# Minibinder design against the carbon monoxide dehydrogenase medium chain from Clostridia

Target sequence: MIKAVEYIKPKSKEEAVNVLSVPGSKVLAGGTDLLVNMRNKVISPEVLVDIKGIEDLKGIRVENDKLFIGATVTINEIVEDEKIEKKYPILKEAGSVLASYQVRNRATVGGNLCNASPAADMASPLLVLQAKAVIYGKEGIKELPLKDFFVGVKKTVLKQDEILVGISIPVSDGQGKYYKKSRIKGHDLSIVGVAGYRMDDYLYFGIGACAITPKLIEVDVKGLCKEEAIKVSKEKILSEVNPITDIRATAEYRRAMLEVFVEKIVNEIM

Starting binder: ETFDLSVLDLDGVSADEQLRRVDKLIDRLDALADKDPKYRRPYVIAFILFDLIVAVDEDPEDEELKELKREFAEELKKELR

Predicted starting complex, target first:
Amino acid sequence: MIKAVEYIKPKSKEEAVNVLSVPGSKVLAGGTDLLVNMRNKVISPEVLVDIKGIEDLKGIRVENDKLFIGATVTINEIVEDEKIEKKYPILKEAGSVLASYQVRNRATVGGNLCNASPAADMASPLLVLQAKAVIYGKEGIKELPLKDFFVGVKKTVLKQDEILVGISIPVSDGQGKYYKKSRIKGHDLSIVGVAGYRMDDYLYFGIGACAITPKLIEVDVKGLCKEEAIKVSKEKILSEVNPITDIRATAEYRRAMLEVFVEKIVNEIM
Amino acid sequence: ETFDLSVLDLDGVSADEQLRRVDKLIDRLDALADKDPKYRRPYVIAFILFDLIVAVDEDPEDEELKELKREFAEELKKELR
Repeated sequence: MIKAVEYIKPKSKEEAVNVLSVPGSKVLAGGTDLLVNMRNKVISPEVLVDIKGIEDLKGIRVENDKLFIGATVTINEIVEDEKIEKKYPILKEAGSVLASYQVRNRATVGGNLCNASPAADMASPLLVLQAKAVIYGKEGIKELPLKDFFVGVKKTVLKQDEILVGISIPVSDGQGKYYKKSRIKGHDLSIVGVAGYRMDDYLYFGIGACAITPKLIEVDVKGLCKEEAIKVSKEKILSEVNPITDIRATAEYRRAMLEVFVEKIVNEIM
Repeated sequence: ETFDLSVLDLDGVSADEQLRRVDKLIDRLDALADKDPKYRRPYVIAFILFDLIVAVDEDPEDEELKELKREFAEELKKELR
């Protein structure tokens, strides 16, 4: 039943990219979508490239007034990090409701983002924090706004021979909040996820499970009272999303939950 | 190297306990696979089994996923004998 799959654990990002040049190779990042793809015969990888041995992809560190989170950093590492708790509590908030504790010991931020589920819990808070994806390929390091990293359901801009090295987050002093609705508590996929973040006269919303990709929406609230900001934010968000009806929820239910979460968030961050 | 294969008897065990058991096994296999290539295949199987446990817990009525989970648990036992 199970086909022999070759396993390689490179020690450098250069070695990893060289191995990934082979068609049919895939990054080992947490594996849920790998399994689904194997079952559906969409992908039959002959080589799994384990990136957990690459130092450049590890750790949470401050560099040049930015926070870097390596792609192999686990969700529990984020949840338990003191720098994250102090500067970016919205990441701890979102990470804490991702799956179960045991899953968070294995799930990585890079795996969560590269899986590119419309409902990925880590995408929404990183979007509102103006995060950039740090990508390594044969042309070297490049940075890309995270909002441009997702190009479709389960699709990113990563080429076959590129890897996500990590996420770079600019320093900011805003206030944020994350809300998620799922059918079953714990490790069920989101019906709706909303991150909100206030910075100066702008509200930023990261919306999960209500479009083909995670959405970043900016709302100018200069001169608005809280009630006006709620109204404008609801209107703009509902105009830019396209929730579907599926086994988890109707489109109508998703729209209603978006309105509830947006109102709660604006009340808390304004 | 000797493994307690009964930890892979997953029927009737909660999803959280199944994940805890397999997570411990993944940690052990990770260390062994660094030193001995014969543990690389069971390491990959254990990783896939972890994901299958999650998938079954998310959709407990999917009989195909349940069958895959059982198959991977048995394959892992064979690899570790």

All structures and binding outcomes here are computed predictions, not measurements.

## Contacts along the three helices

Design 1, with I26W, L52W, E71I and F72M, shows a large predicted loss in affinity against the baseline (the best design so far, here the starting binder). The original side chains touch the target's R106, L35, M1 and I2, respectively. The variant cannot be placed reliably, so crowding by two tryptophans is only a guess.

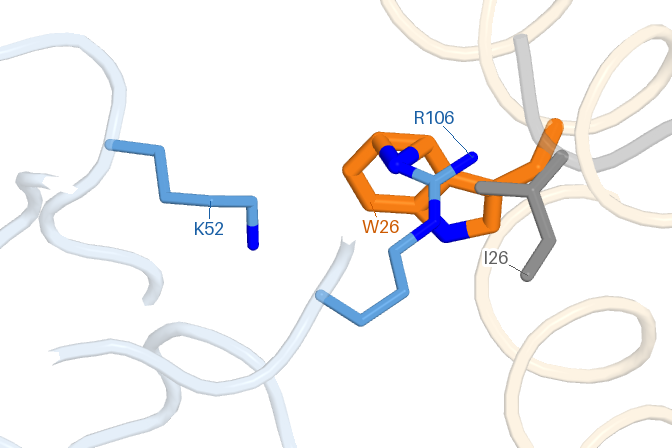
I26W near the target's K52 and R106, with the old side chain gray, the new one orange and target residues blue. Each close-up shows one of several predicted models, with close polar atoms joined by dashes; the text counts only contacts that most of the models share.

Carrying L19F and L65M, design 2 is predicted to be a weaker binder than the baseline. F19 meets the target's Q102 just as leucine does, but M65 loses hold of the target's R39. The binder's D62 salt bridge to R39 and its L52 contact with target L35 also disappear, suggesting that this side of the interface loosens.

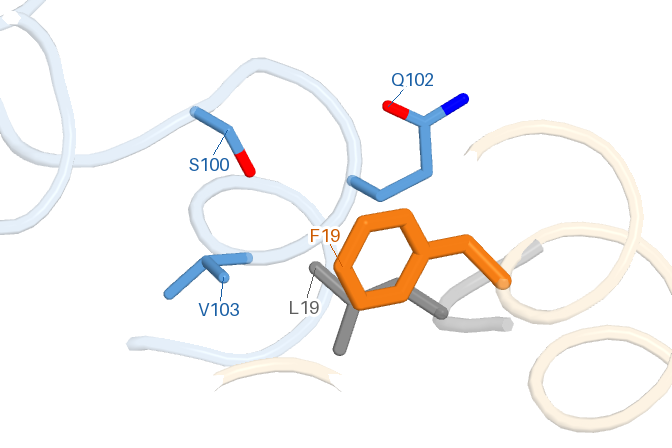
L19F with the target's S100, Q102 and V103.

When Y43W and E75R are introduced in design 3, predicted binding declines. The binder's Y43 rests against target Y7 and hydrogen-bonds to target K52. Tryptophan keeps Y7 and reaches target L28, but lacks the hydroxyl and loses the bond. R75 only grazes the target's I2, which glutamate contacts more fully, and the D62 salt bridge goes again.

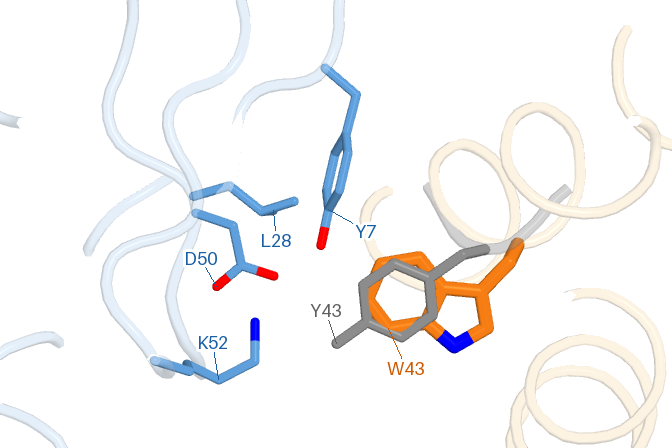
Y43W with the target's Y7, L28, D50 and K52.

In terms of predicted binding, design 4, with V44Q and F50V, is a large step backward. In the baseline, V44 sits against the target's Y7 and L48, and F50 covers its V103 and R106. No dependable pose emerges, but a polar amide on a hydrophobic patch and the removal of a broad ring are both plausible costs.

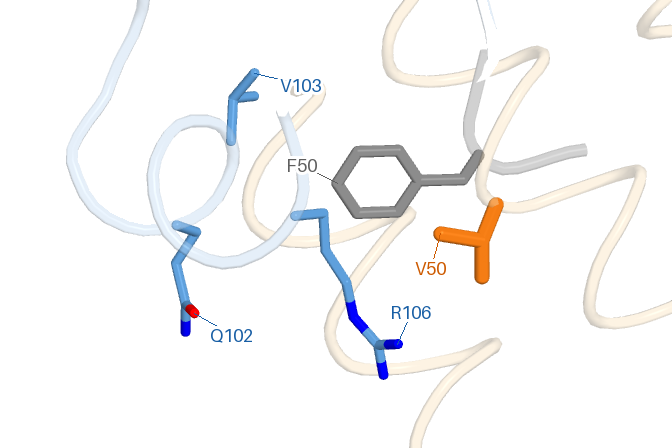
F50V with the target's Q102, V103 and R106.

Per the model, Y43F, F50M, L52V and F72M in design 5 probably impair recognition of the target. F43 keeps target Y7 but cannot hydrogen-bond to K52. M50 keeps target R106 but gives up V103, which the binder's V54 picks up. V52 and M72 retain their partners, while the binder's D34 loses its salt bridge to target K9. No single substitution can be blamed.

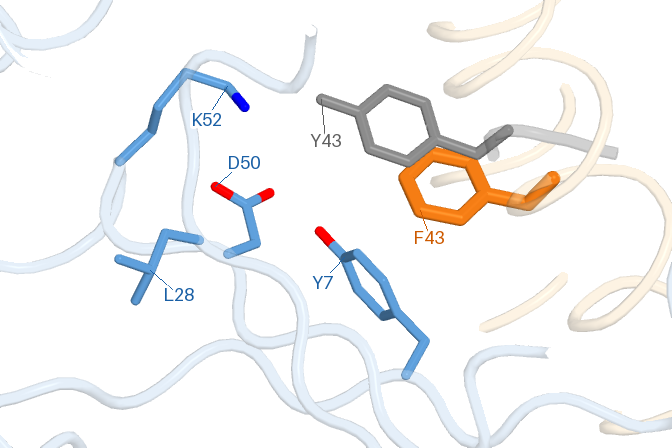
Y43F with the target's Y7, L28, D50 and K52.

## Around the target's R106, K9 and Q102

Design 6, with D23G and I48A, shows a predicted gain in affinity and becomes the baseline. G23 gives up aspartate's salt bridge to target R106 but keeps the backbone hydrogen bond. A48, like isoleucine, only brushes target L35, and the D62 salt bridge is lost. The contacts do not explain the gain, though smaller side chains might let the helices settle more comfortably.

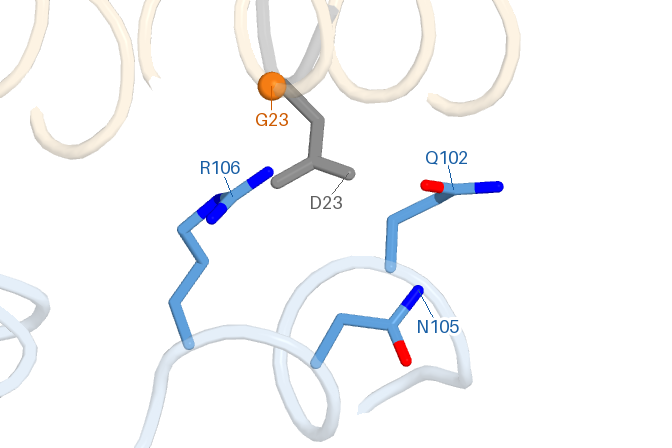
D23G with the target's Q102, N105 and R106.

Carrying L19S, Y43A, F47Y and F50W, design 7 is predicted to be a weaker binder than the baseline. S19 only skims the target's Q102 and V103, and A43 abandons both Y7 and K52. Y47 takes over hydrogen bonding to K52, keeping target L28 but losing G30, while W50 preserves phenylalanine's partners. The binder's D16 gains a hydrogen bond to target S100, but D30 loses its salt bridge to K9. The new bonds apparently fail to offset the losses.

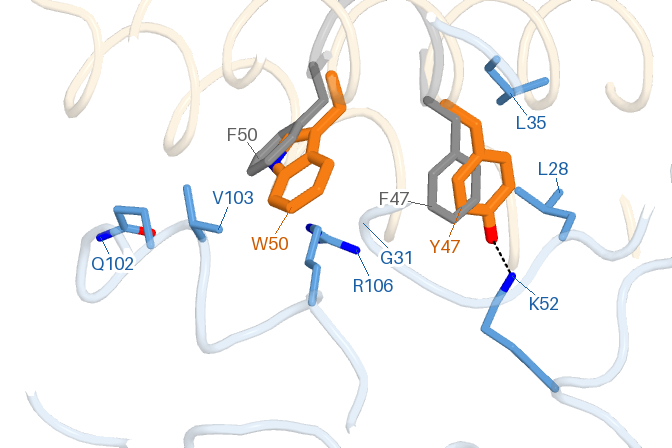
F47Y and F50W with the target's L28, K52, V103 and R106.

When D34R and E71H enter design 8, predicted binding falls sharply. D34 pairs with the target's K9, whereas arginine puts a positive charge beside that lysine. H71 loses only a marginal contact with target M1, and the binder's I45 leaves target I2. Repulsion is the likeliest cause, although the charge reversal is not tested alone.

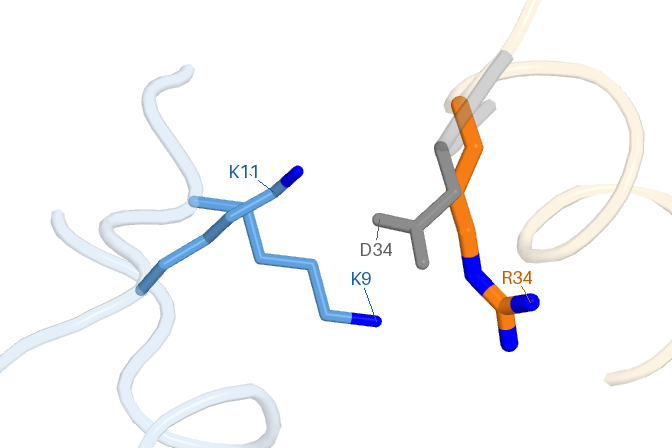
D34R with the target's K9 and K11.

For predicted binding, design 9, with R20K and E64Y, is neither a gain nor a loss, and is not kept. Lysine, also long and positive, lies against the target's Q102 as arginine does. Y64 drops the salt bridge that E64 makes with target R39 in this baseline, suggesting that the pair is dispensable.

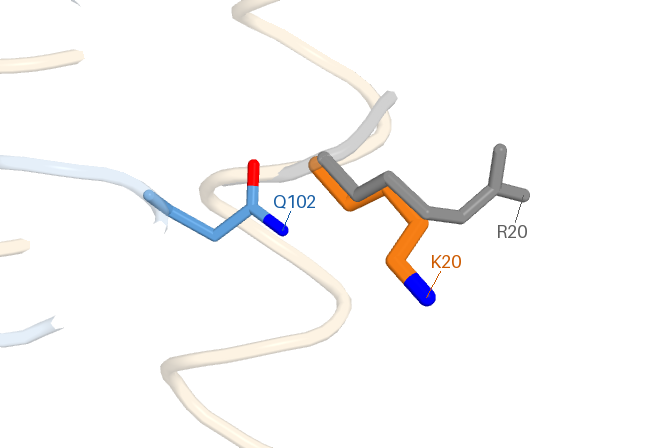
R20K with the target's Q102.

## Helix 2 and the target's L28 to L35 stretch

Per the model, Y43V, V44F, F47P and E64N in design 10 probably impair recognition severely. V43 keeps target Y7 without the K52 bond, and F44 adds target V5 to its L48 contact. P47 leaves the target's L28 and G30, and N64 leaves R39. The binder's G23 loses its hydrogen bond, and D30 switches from target K9 to K52 and R106. Proline lacks the backbone NH a helix needs, so distortion may underlie these shifts.

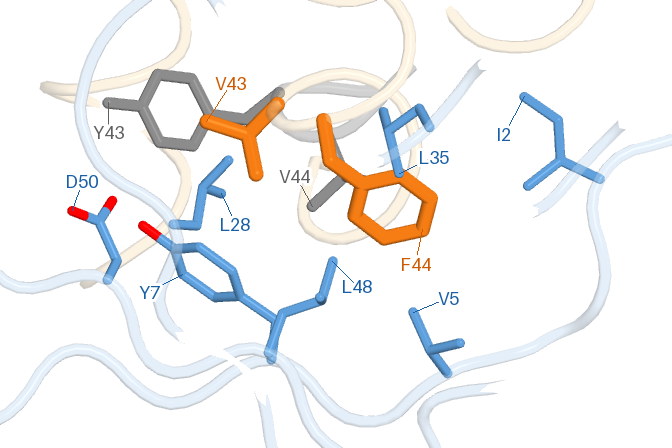
V44F and Y43V with the target's V5, Y7, L28 and L48.

Design 11, with G23D, R41N, V44I and F47E, shows essentially no change in predicted affinity and is set aside. D23 and E47 both form salt bridges to target R106, but E47 surrenders the ring's contacts with L28 and G30. I44 spans the target's Y7 and L48, where this baseline's valine reaches only L48. N41 loses a faint contact with the target's N-terminus, while the binder's E71 and F72 engage target R39. Gains and losses may cancel.

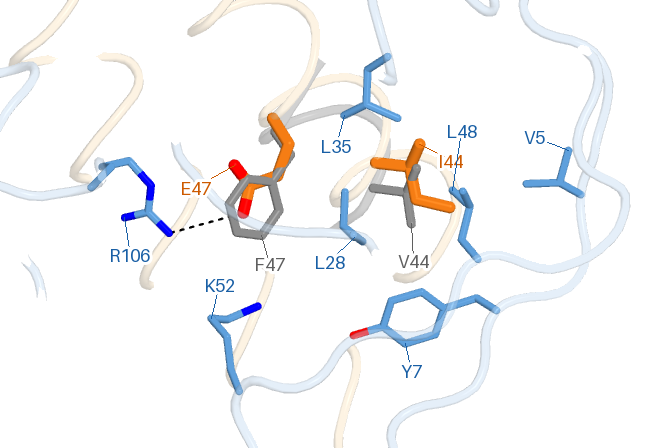
F47E and V44I with the target's Y7, L28, L48 and R106.

Carrying D27F, A48Y, F50L and D51M, design 12 is expected to be a far weaker binder. The substitutions remove the salt bridge and the aromatic ring that meet target R106, and enlarge two side chains facing target L35. With no trustworthy pose, crowding and lost charge pairing remain conjectures.

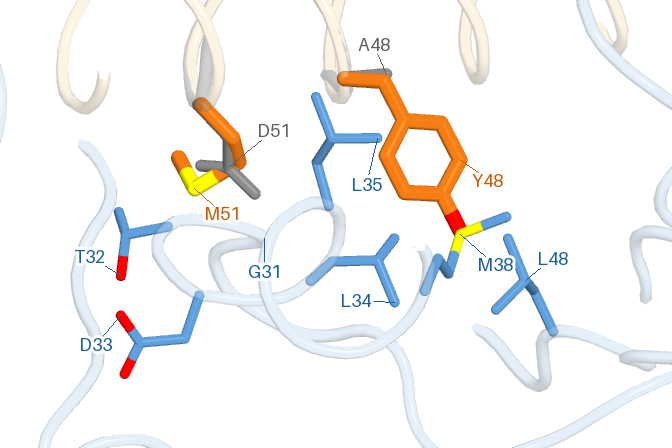
D51M and A48Y, laid onto the earlier design's pose, with the target's G31 to L35, M38 and L48.

When V44I and D51S are introduced in design 13, predicted binding improves, and both join the baseline. I44 again bridges the target's Y7 and L48. Where aspartate lies against target T32 and L35, serine hydrogen-bonds to the backbone of G31. A small neutral hydroxyl may be easier to bury here than a carboxylate, though neither substitution is isolated. The binder's L68 gains target M38 and K41, and F72 gains M38, while L52 leaves L35.

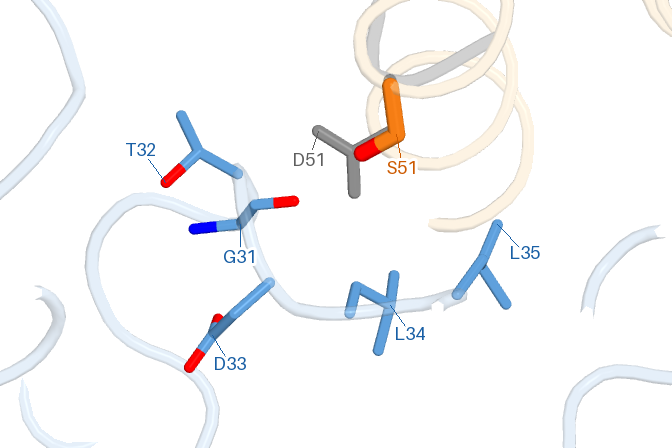
D51S with the target's G31 to L35.

In terms of predicted binding, design 14, with R41Q, F47I, F72Y and E79R, is an improvement and becomes the baseline. Q41 trades arginine's hydrogen bond to the backbone of target I2 for one to V5, and leans on A4. I47 keeps the target's L28 and G31 without G30, and Y72 keeps I2 without M38. Position 79 has no lasting contact before or after. The binder's S51 exchanges its G31 bond for contact with target T32. A better seating of helix 2 is plausible, but the credit cannot be divided.

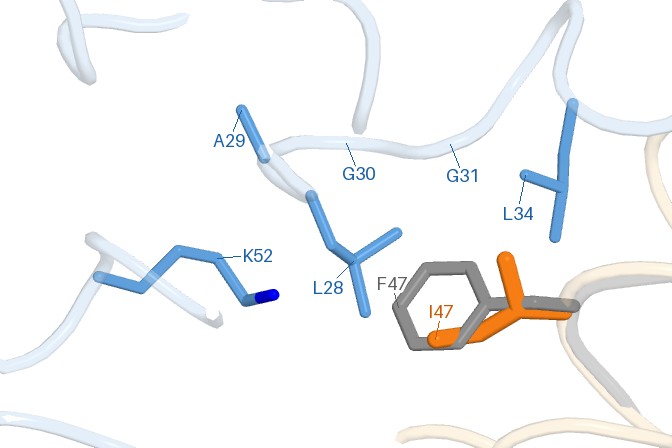
F47I with the target's L28, G30 and G31.

Per the model, S51N and L68I in design 15 probably leave recognition about the same, so the baseline stands. There, S51 nestles against the target's T32, D33 and L34 and hydrogen-bonds to the backbone of L35. Asparagine bonds to G31's backbone instead and touches T32 and L35, so either small polar residue seems to serve. I68 loses only a glancing contact with L35, while the binder's A48 and F50 let go of L35 and T32, respectively.

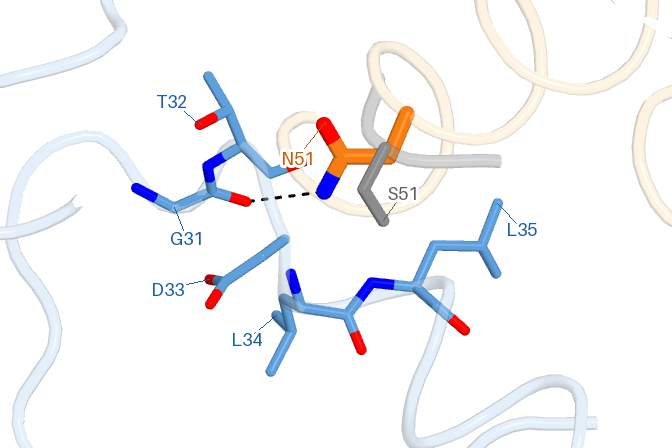
S51N with the target's G31 to L35.

## The interface as a whole

Design 14 is the best overall, with a confidently modelled interface and far stronger predicted binding than the start. It carries D23G, R41Q, V44I, F47I, I48A, D51S, F72Y and E79R.

Final binder: ETFDLSVLDLDGVSADEQLRRVGKLIDRLDALADKDPKYRQPYIIAIALFSLIVAVDEDPEDEELKELKREYAEELKKRLR

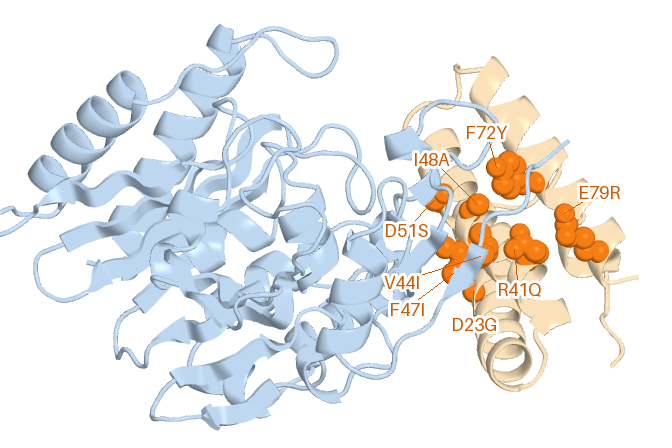
The final complex, with the target pale blue, the binder pale orange and side chains that differ from the start as orange spheres.

Since substitutions always come in groups, the preferences at single positions are inferences. The predictions favor a helix 2 with medium-sized hydrophobic residues at 44 and 47, covering the target's Y7, L48 and L28. They favor a small residue at 48 and a small, neutral hydrogen-bonding one at 51, against the target's G31 to L35 stretch, with glutamine at 41 reaching the backbone of target V5. The binder's Y43 and F50 are best kept, as every design replacing either fares worse: Y43 combines a ring for target Y7 with a hydroxyl for K52, and F50 covers V103 and R106.

On helix 1, the predictions favor acidic residues at 27, facing target R106, and at 30 and 34, facing K9, while the salt bridge from 23 appears optional. They disfavor a positive charge near K9, proline within helix 2, and probably bulky side chains aimed at target L35.